# Side-chain swaps in a minibinder against a bacterial transglycosylase SLT domain-containing protein

A tryptophan, flanked in sequence by two aspartates, marked the site on this bacterial transglycosylase SLT domain-containing protein where a 66-residue minibinder was modelled.

Target sequence: MGLRVAAALIVLTALAPNVHGYCFKKAGARYGISPLLLKAISDVESNGDIHAVNYNAASGTVDIGHMQINSFWKKHLGAHYATLFDACYCTMVGAWILKQCIARYGYDWDAVACYHTGCGVADAKSRAKRKRGLAYIRKVKKRLAAAKQP

Starting binder: GSEEETQELIRRFRASARQGKVIDDEDILLEYLIVRRDLRRRGKISPELEELRKEMINVTLGPEPQ

Folding the sequences together gives this model.
């Protein structure tokens, strides 16, 4: 049993979280959001790349993980900020952010735009932000339609 | 008036939704979102507008989870 059993247990423990992946169903159940919608957002943001890092030159911020969590949330997440590279945790945080948008706009496409731009399309302060919100909705819709194919 | 314009917009959105067009036409979608935001701000979310929202999202986003 010795050392080889301990090493096998460590390896099995390290692999088990990866088997369950992204937790779209778990996050959806917790926050009242369709798992397909969460997956569509992940696909639009990063194609599911858990290591995605993108810098936003205009705002001086960075988006991290497959759900592209903005560094605006860093102070809120504290020590867990680096955990955003974990697929499941990133999904949980992304779903929580979308829930804040749903609280503001209802379960509607304005909440989806809010995830990307920080506000609903109708509330965008500039034509450029409005166009970004609409383009985001279009991208998410396209991924949802692909996910629902028979 | 303004109430009549709102009812006409709701009729248009329902017709577009039955034809599967609302999300496929960004101008119609934008108009819908603006009308809905304005009515929410004025406290005028009616049962009819909520039914329209449910119809719209069921075709596109999918039904809101319970």

All structures were predicted, and every effect came from comparing computed interfaces rather than from measurement. Each mutant was made from the best design so far, called the template, and judged against it.

In the starting model, binder helix 2 ran past target D108, V121, A122 and L134, while helix 3 and the tail after it lay against target Y107 and W109.

## Helix 2 and the loop before it

I23L + L33F gave a large predicted improvement in binding. In helix 2, binder L33 had touched target D110 and V121, and the phenylalanine kept both while also reaching W109 and I137. In the preceding loop, binder L23 added target I137 to the W109 and K141 contacts of the isoleucine. The larger ring plausibly filled a hydrophobic space that leucine had left open, although this mutant did not separate the swaps. Both entered the template.

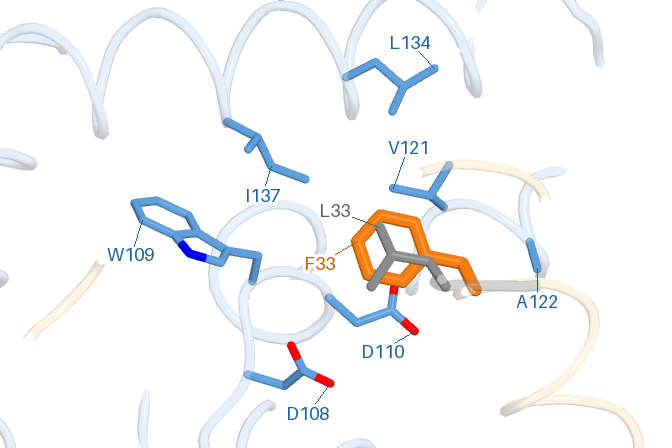
L33F is shown among target W109, D110, V121 and I137, with the old side chain gray, the new one orange and target residues blue. Here and below, any dashes link polar atoms that lie close in one sampled model; a bond that most other predictions lack is treated as absent in the text.

L29R + Y32F was computed to be strongly unfavorable and was dropped. Binder L29 had rested against target L134, and binder Y32 had lain against target D108 and hydrogen-bonded to it. The mutant could not be placed reliably, so its contacts were unknown. A charge on a nonpolar surface, the loss of the tyrosine hydroxyl, or both could have been responsible.

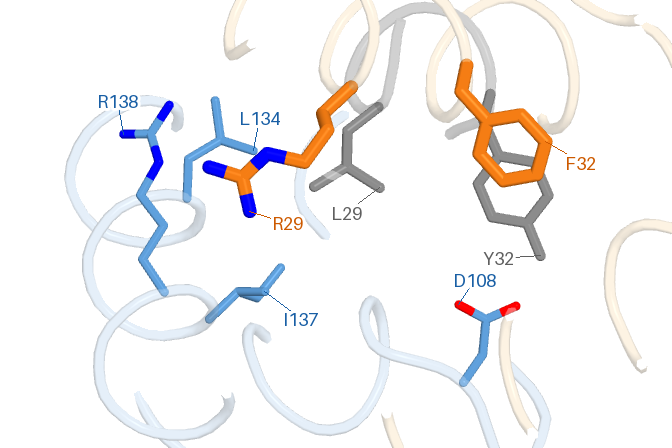
L29R + Y32F is shown with target D108, L134, I137 and R138.

## Helices 2 and 3 around target Y105 to W109

The predicted effect of L61R on binding, judged against the template, was a large reduction. Binder L61, in helix 3, had nestled among target L37, Y107, W109 and L144. No dependable arrangement of the complex emerged with arginine, probably because this hydrophobic patch could not accommodate a long, charged side chain. Leucine stayed.

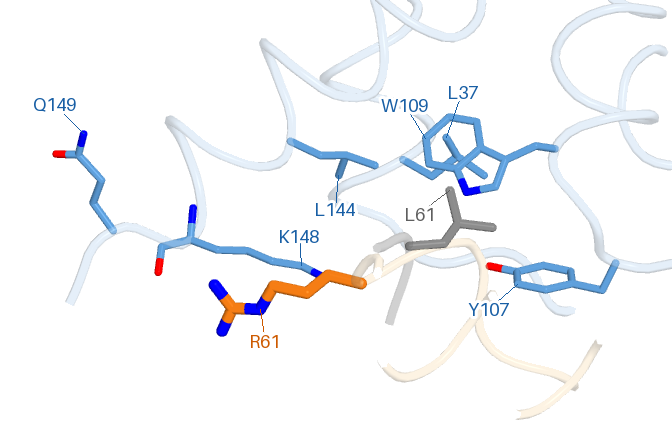
L61R, laid onto the earlier design's pose, is shown near target L37, Y107, W109 and L144.

With R40W in place, the binder was expected to bind worse. In helix 2, binder R40 had leaned on target Y105, whereas the tryptophan met G106 and hydrogen-bonded to the R104 backbone. Gains elsewhere, including a salt bridge from binder E26 to target K131, did not compensate. The flexible arginine may have fitted against Y105 in a way the rigid ring could not, and it was retained.

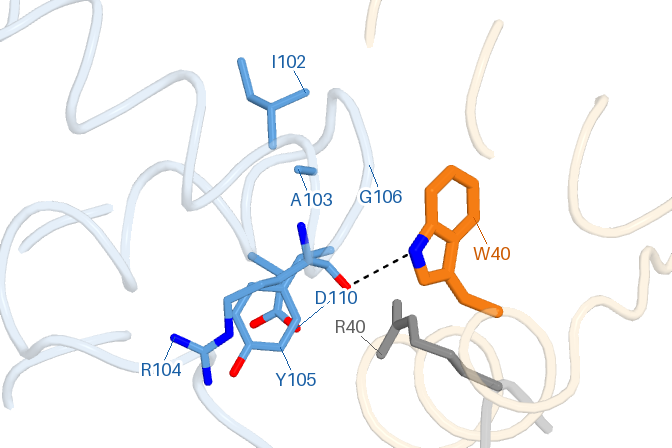
R40W is shown beside target R104, Y105 and G106.

Relative to the template, L23I + D38E seemed in the model to disfavor complex formation, and it was set aside. Binder position 23 touched target W109, I137 and K141 with either side chain, and neither acid at binder position 38 made a lasting contact. Elsewhere, binder R41 lost its salt bridge to target D123, and binder I57 parted from target Y107 and D108. These indirect losses may have mattered, but could not be assigned to either swap.

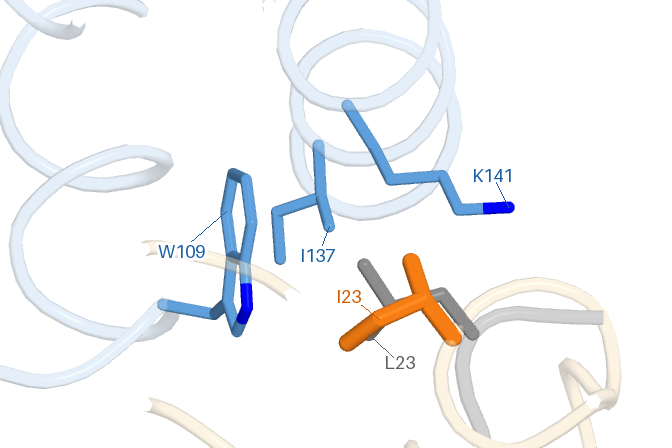
L23I is shown with target W109, I137 and K141.

Owing to F33V, the modelled complex weakened greatly. Valine still touched target D110 and V121 but fell short of W109 and I137, as the original leucine had. A new salt bridge from binder R37 to target D123 did not rescue it. This single swap supported the inference that position 33 needed the reach of a large side chain, and phenylalanine was kept.

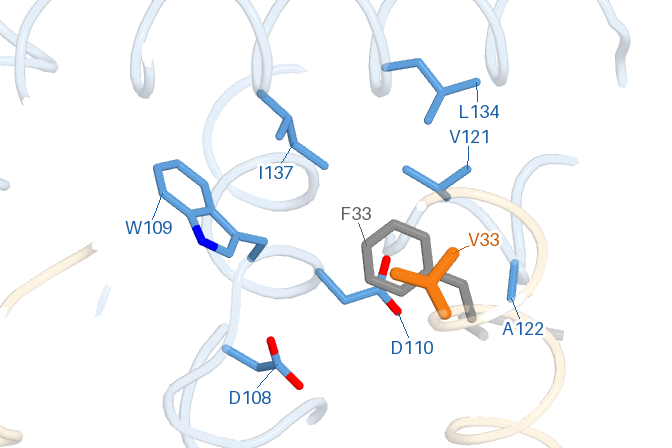
F33V is shown among target W109, D110, V121 and I137.

## The start of helix 2, the end of helix 3 and the tail

E26I was a probable wash for predicted binding and was not adopted. Binder E26, early in helix 2, had formed a salt bridge with target R138, and isoleucine instead lay against L134 and R138. The nonpolar contact apparently made up for the lost charge pair and no more.

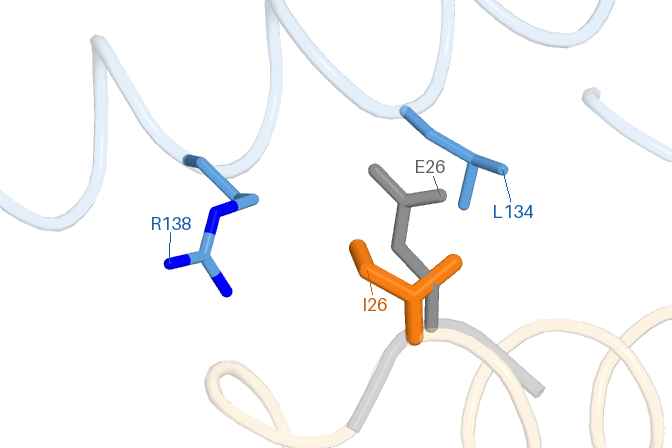
E26I is shown next to target L134 and R138.

L61E was strongly unfavorable in the prediction and was discarded. The leucine's contacts with target L37, Y107, W109 and L144 vanished, and the glutamate made only a backbone hydrogen bond to target K148. Binder L23 also lost target W109, and binder I57 lost target Y107. Carboxylates are costly to strip of water, so the patch appeared to reject negative charge as it had positive charge.

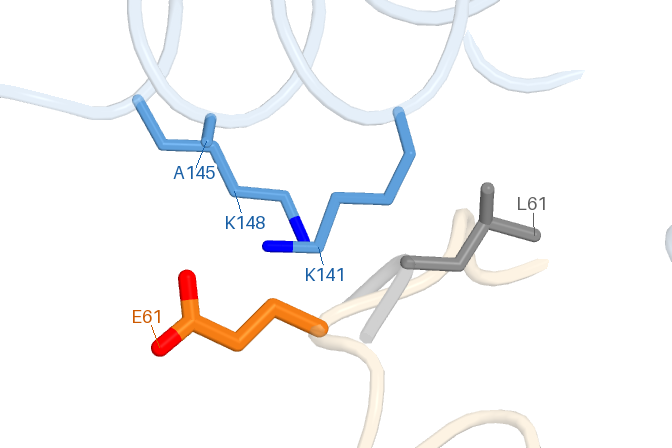
L61E is shown near target K141, A145 and K148, with the old binder laid onto the new pose.

The computed effect of E26F on binding was neutral. The ring gave up the salt bridge to target R138 and spread over L134, A135 and R138, while binder D24 gained a backbone hydrogen bond to that arginine. Though broader than isoleucine's, this contact again seemed only to balance the loss, and the template stood.

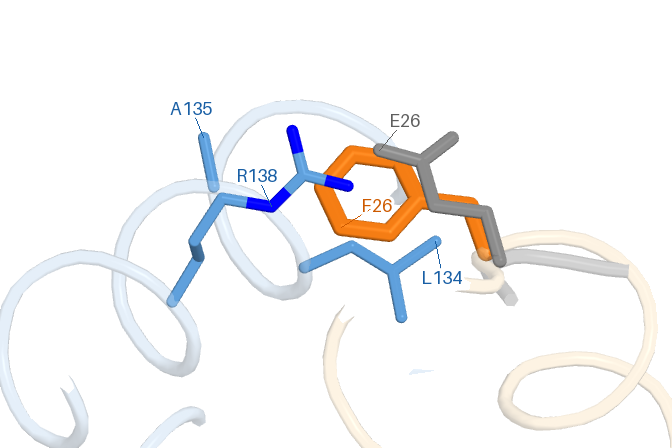
E26F is shown with target L134, A135 and R138.

With E64W in place, the binder was predicted to hold the target less well. Position 64, in the binder's tail, touched target Y107 as either glutamate or tryptophan, so the added bulk found no new partner. The contacts did not explain the decline, and glutamate remained.

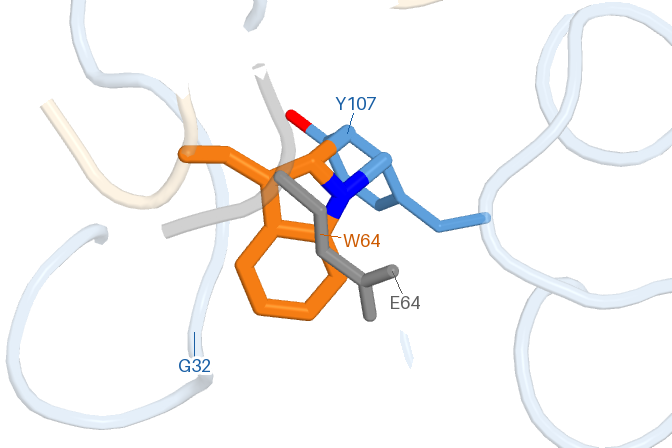
E64W is shown beside target G32 and Y107.

Relative to the template, L61Q appeared to disfavor the modelled complex strongly and was rejected. Like glutamate, glutamine left the hydrophobic patch and made only a backbone hydrogen bond to target K148. The tail also loosened, with binder E64 losing target Y107 and binder P65 losing target G32 and I33. Because glutamine is uncharged, the likely fault shared by the swaps at position 61 was the loss of leucine's nonpolar fit.

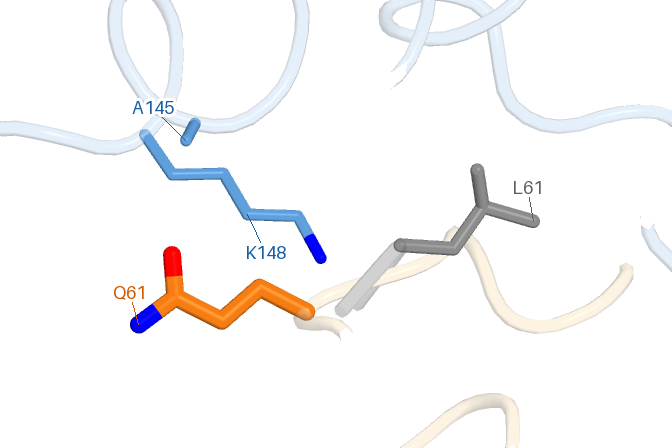
L61Q is shown near target A145 and K148, with the old binder laid onto the new pose.

Owing to E26W, the predicted complex strengthened, and the swap joined the template. In place of the glutamate's salt bridge, tryptophan covered target L134, A135 and R138, as phenylalanine had. This time, however, binder D24 gained a salt bridge to target R138 as well as the backbone hydrogen bond. The wider ring, the replacement charge partner for R138, or both may have set tryptophan apart from isoleucine and phenylalanine.

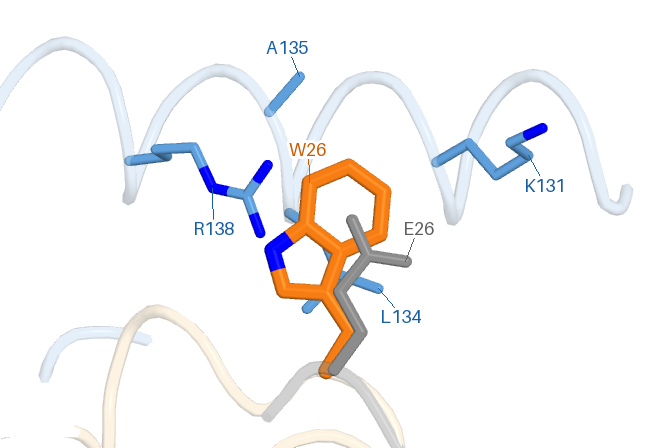
E26W is shown with target K131, L134, A135 and R138.

E64D brought a large predicted impairment and was not kept. Aspartate, with the same charge but one methylene fewer, still touched target Y107. Farther away, binder D24 lost its salt bridge to target R138, and binder I57 lost contact with target D108. The binder may have shifted, but the local contacts did not account for so large an effect.

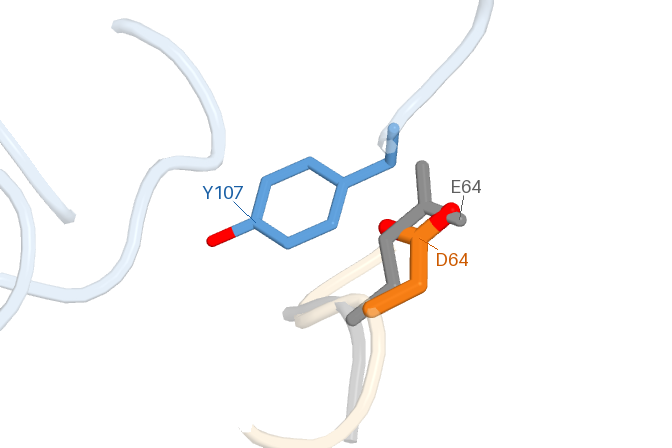
E64D is shown beside target Y107.

## Helix 1 and the length of helix 2

G20L was computed to be favorable and was carried forward. Binder G20, in helix 1, had no steady partner, and leucine only grazed target K141. In helix 2, binder L29, F33 and R36 gained contacts with target I137, L134 and D108, respectively. Meanwhile, binder L23 lost target W109 and K141, and binder M56 also lost W109. Leucine favors helices more than glycine does and may have steadied or reseated the binder, since its direct contact explained little.

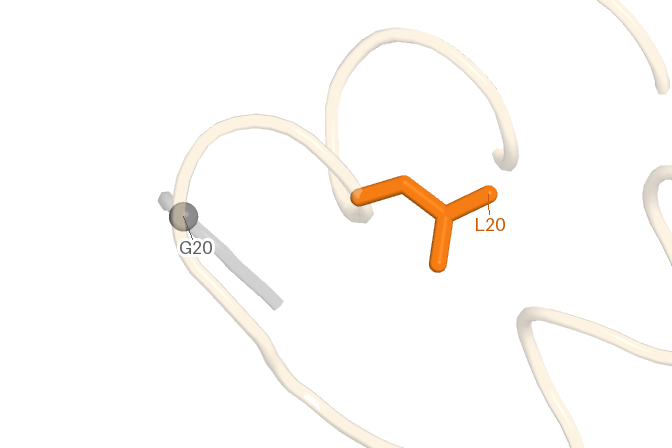
G20L is shown with the old binder laid onto the new pose and no target residue close enough to draw.

The expected effect of R37E on binding was a large reduction, so arginine stayed. Binder R37 had lain against target A122 and hydrogen-bonded to its backbone. Glutamate still touched A122 and found a salt bridge with target R104, but it lost the hydrogen bond and brought its negative charge close to target D123. Binder R36 and R40 also lost packing against target D108 and Y105, respectively. Repulsion and the lost contacts plausibly outweighed the new charge pair.

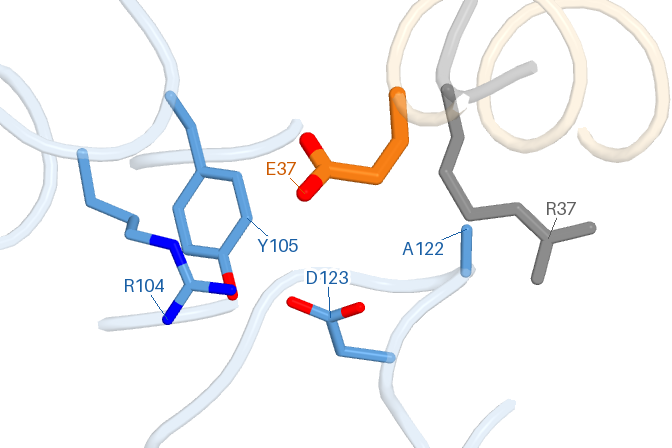
R37E is shown among target R104, Y105, A122 and D123.

With W26E + I34M in place, the binder was predicted to bind about the same, and the template was unchanged. Binder position 26 traded the ring's packing for its original salt bridge to target R138, which binder D24 relinquished. Binder M34 settled against target A122, which isoleucine had only brushed. Methionine may have offset the loss of tryptophan, but it was not tested alone.

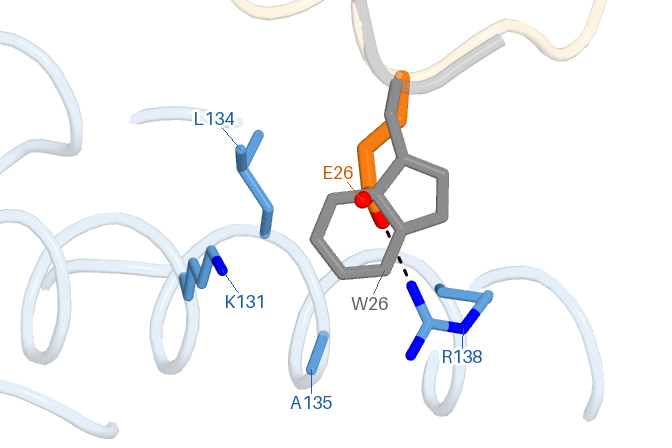
W26E is shown with target K131, L134, A135 and R138.

## The whole interface

The best design carried G20L + I23L + E26W + L33F. It was predicted to bind far better than the starting binder, and its interface was modelled with confidence.

Final binder: GSEEETQELIRRFRASARQLKVLDDWDILLEYFIVRRDLRRRGKISPELEELRKEMINVTLGPEPQ

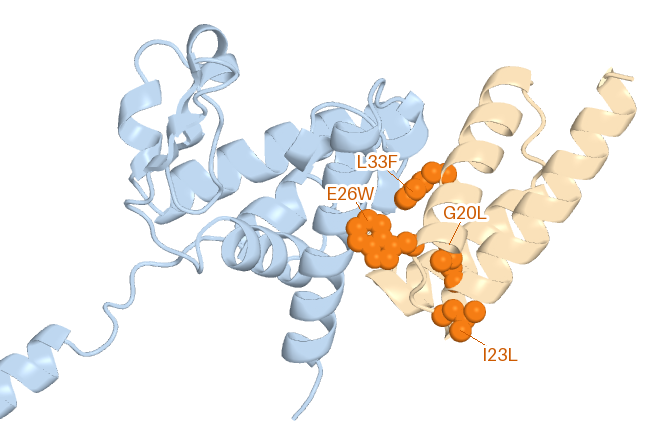
The final complex is shown with the target pale blue, the binder pale orange and the side chains that differ from the start as orange spheres.

The predictions favored hydrophobic anchors around target W109: phenylalanine at binder position 33, reaching V121 and I137, and leucine at 61, against L37 and Y107. They also favored tryptophan at 26 over target L134, A135 and R138, with binder D24 pairing with that arginine, and leucine rather than glycine at 20. The separate value of leucine at 23 remained unresolved.

Around these anchors, the preferred model held polar contacts from binder Y32, R36 and R53 to target D108, and from binder R37, R40 and R41 to target A122, R104 and D123, respectively. The predictions argued against polar or charged residues at binder position 61, a small side chain at 33, an acid at 37, tryptophan at 40, L29R + Y32F together, and tryptophan or aspartate in place of glutamate at 64.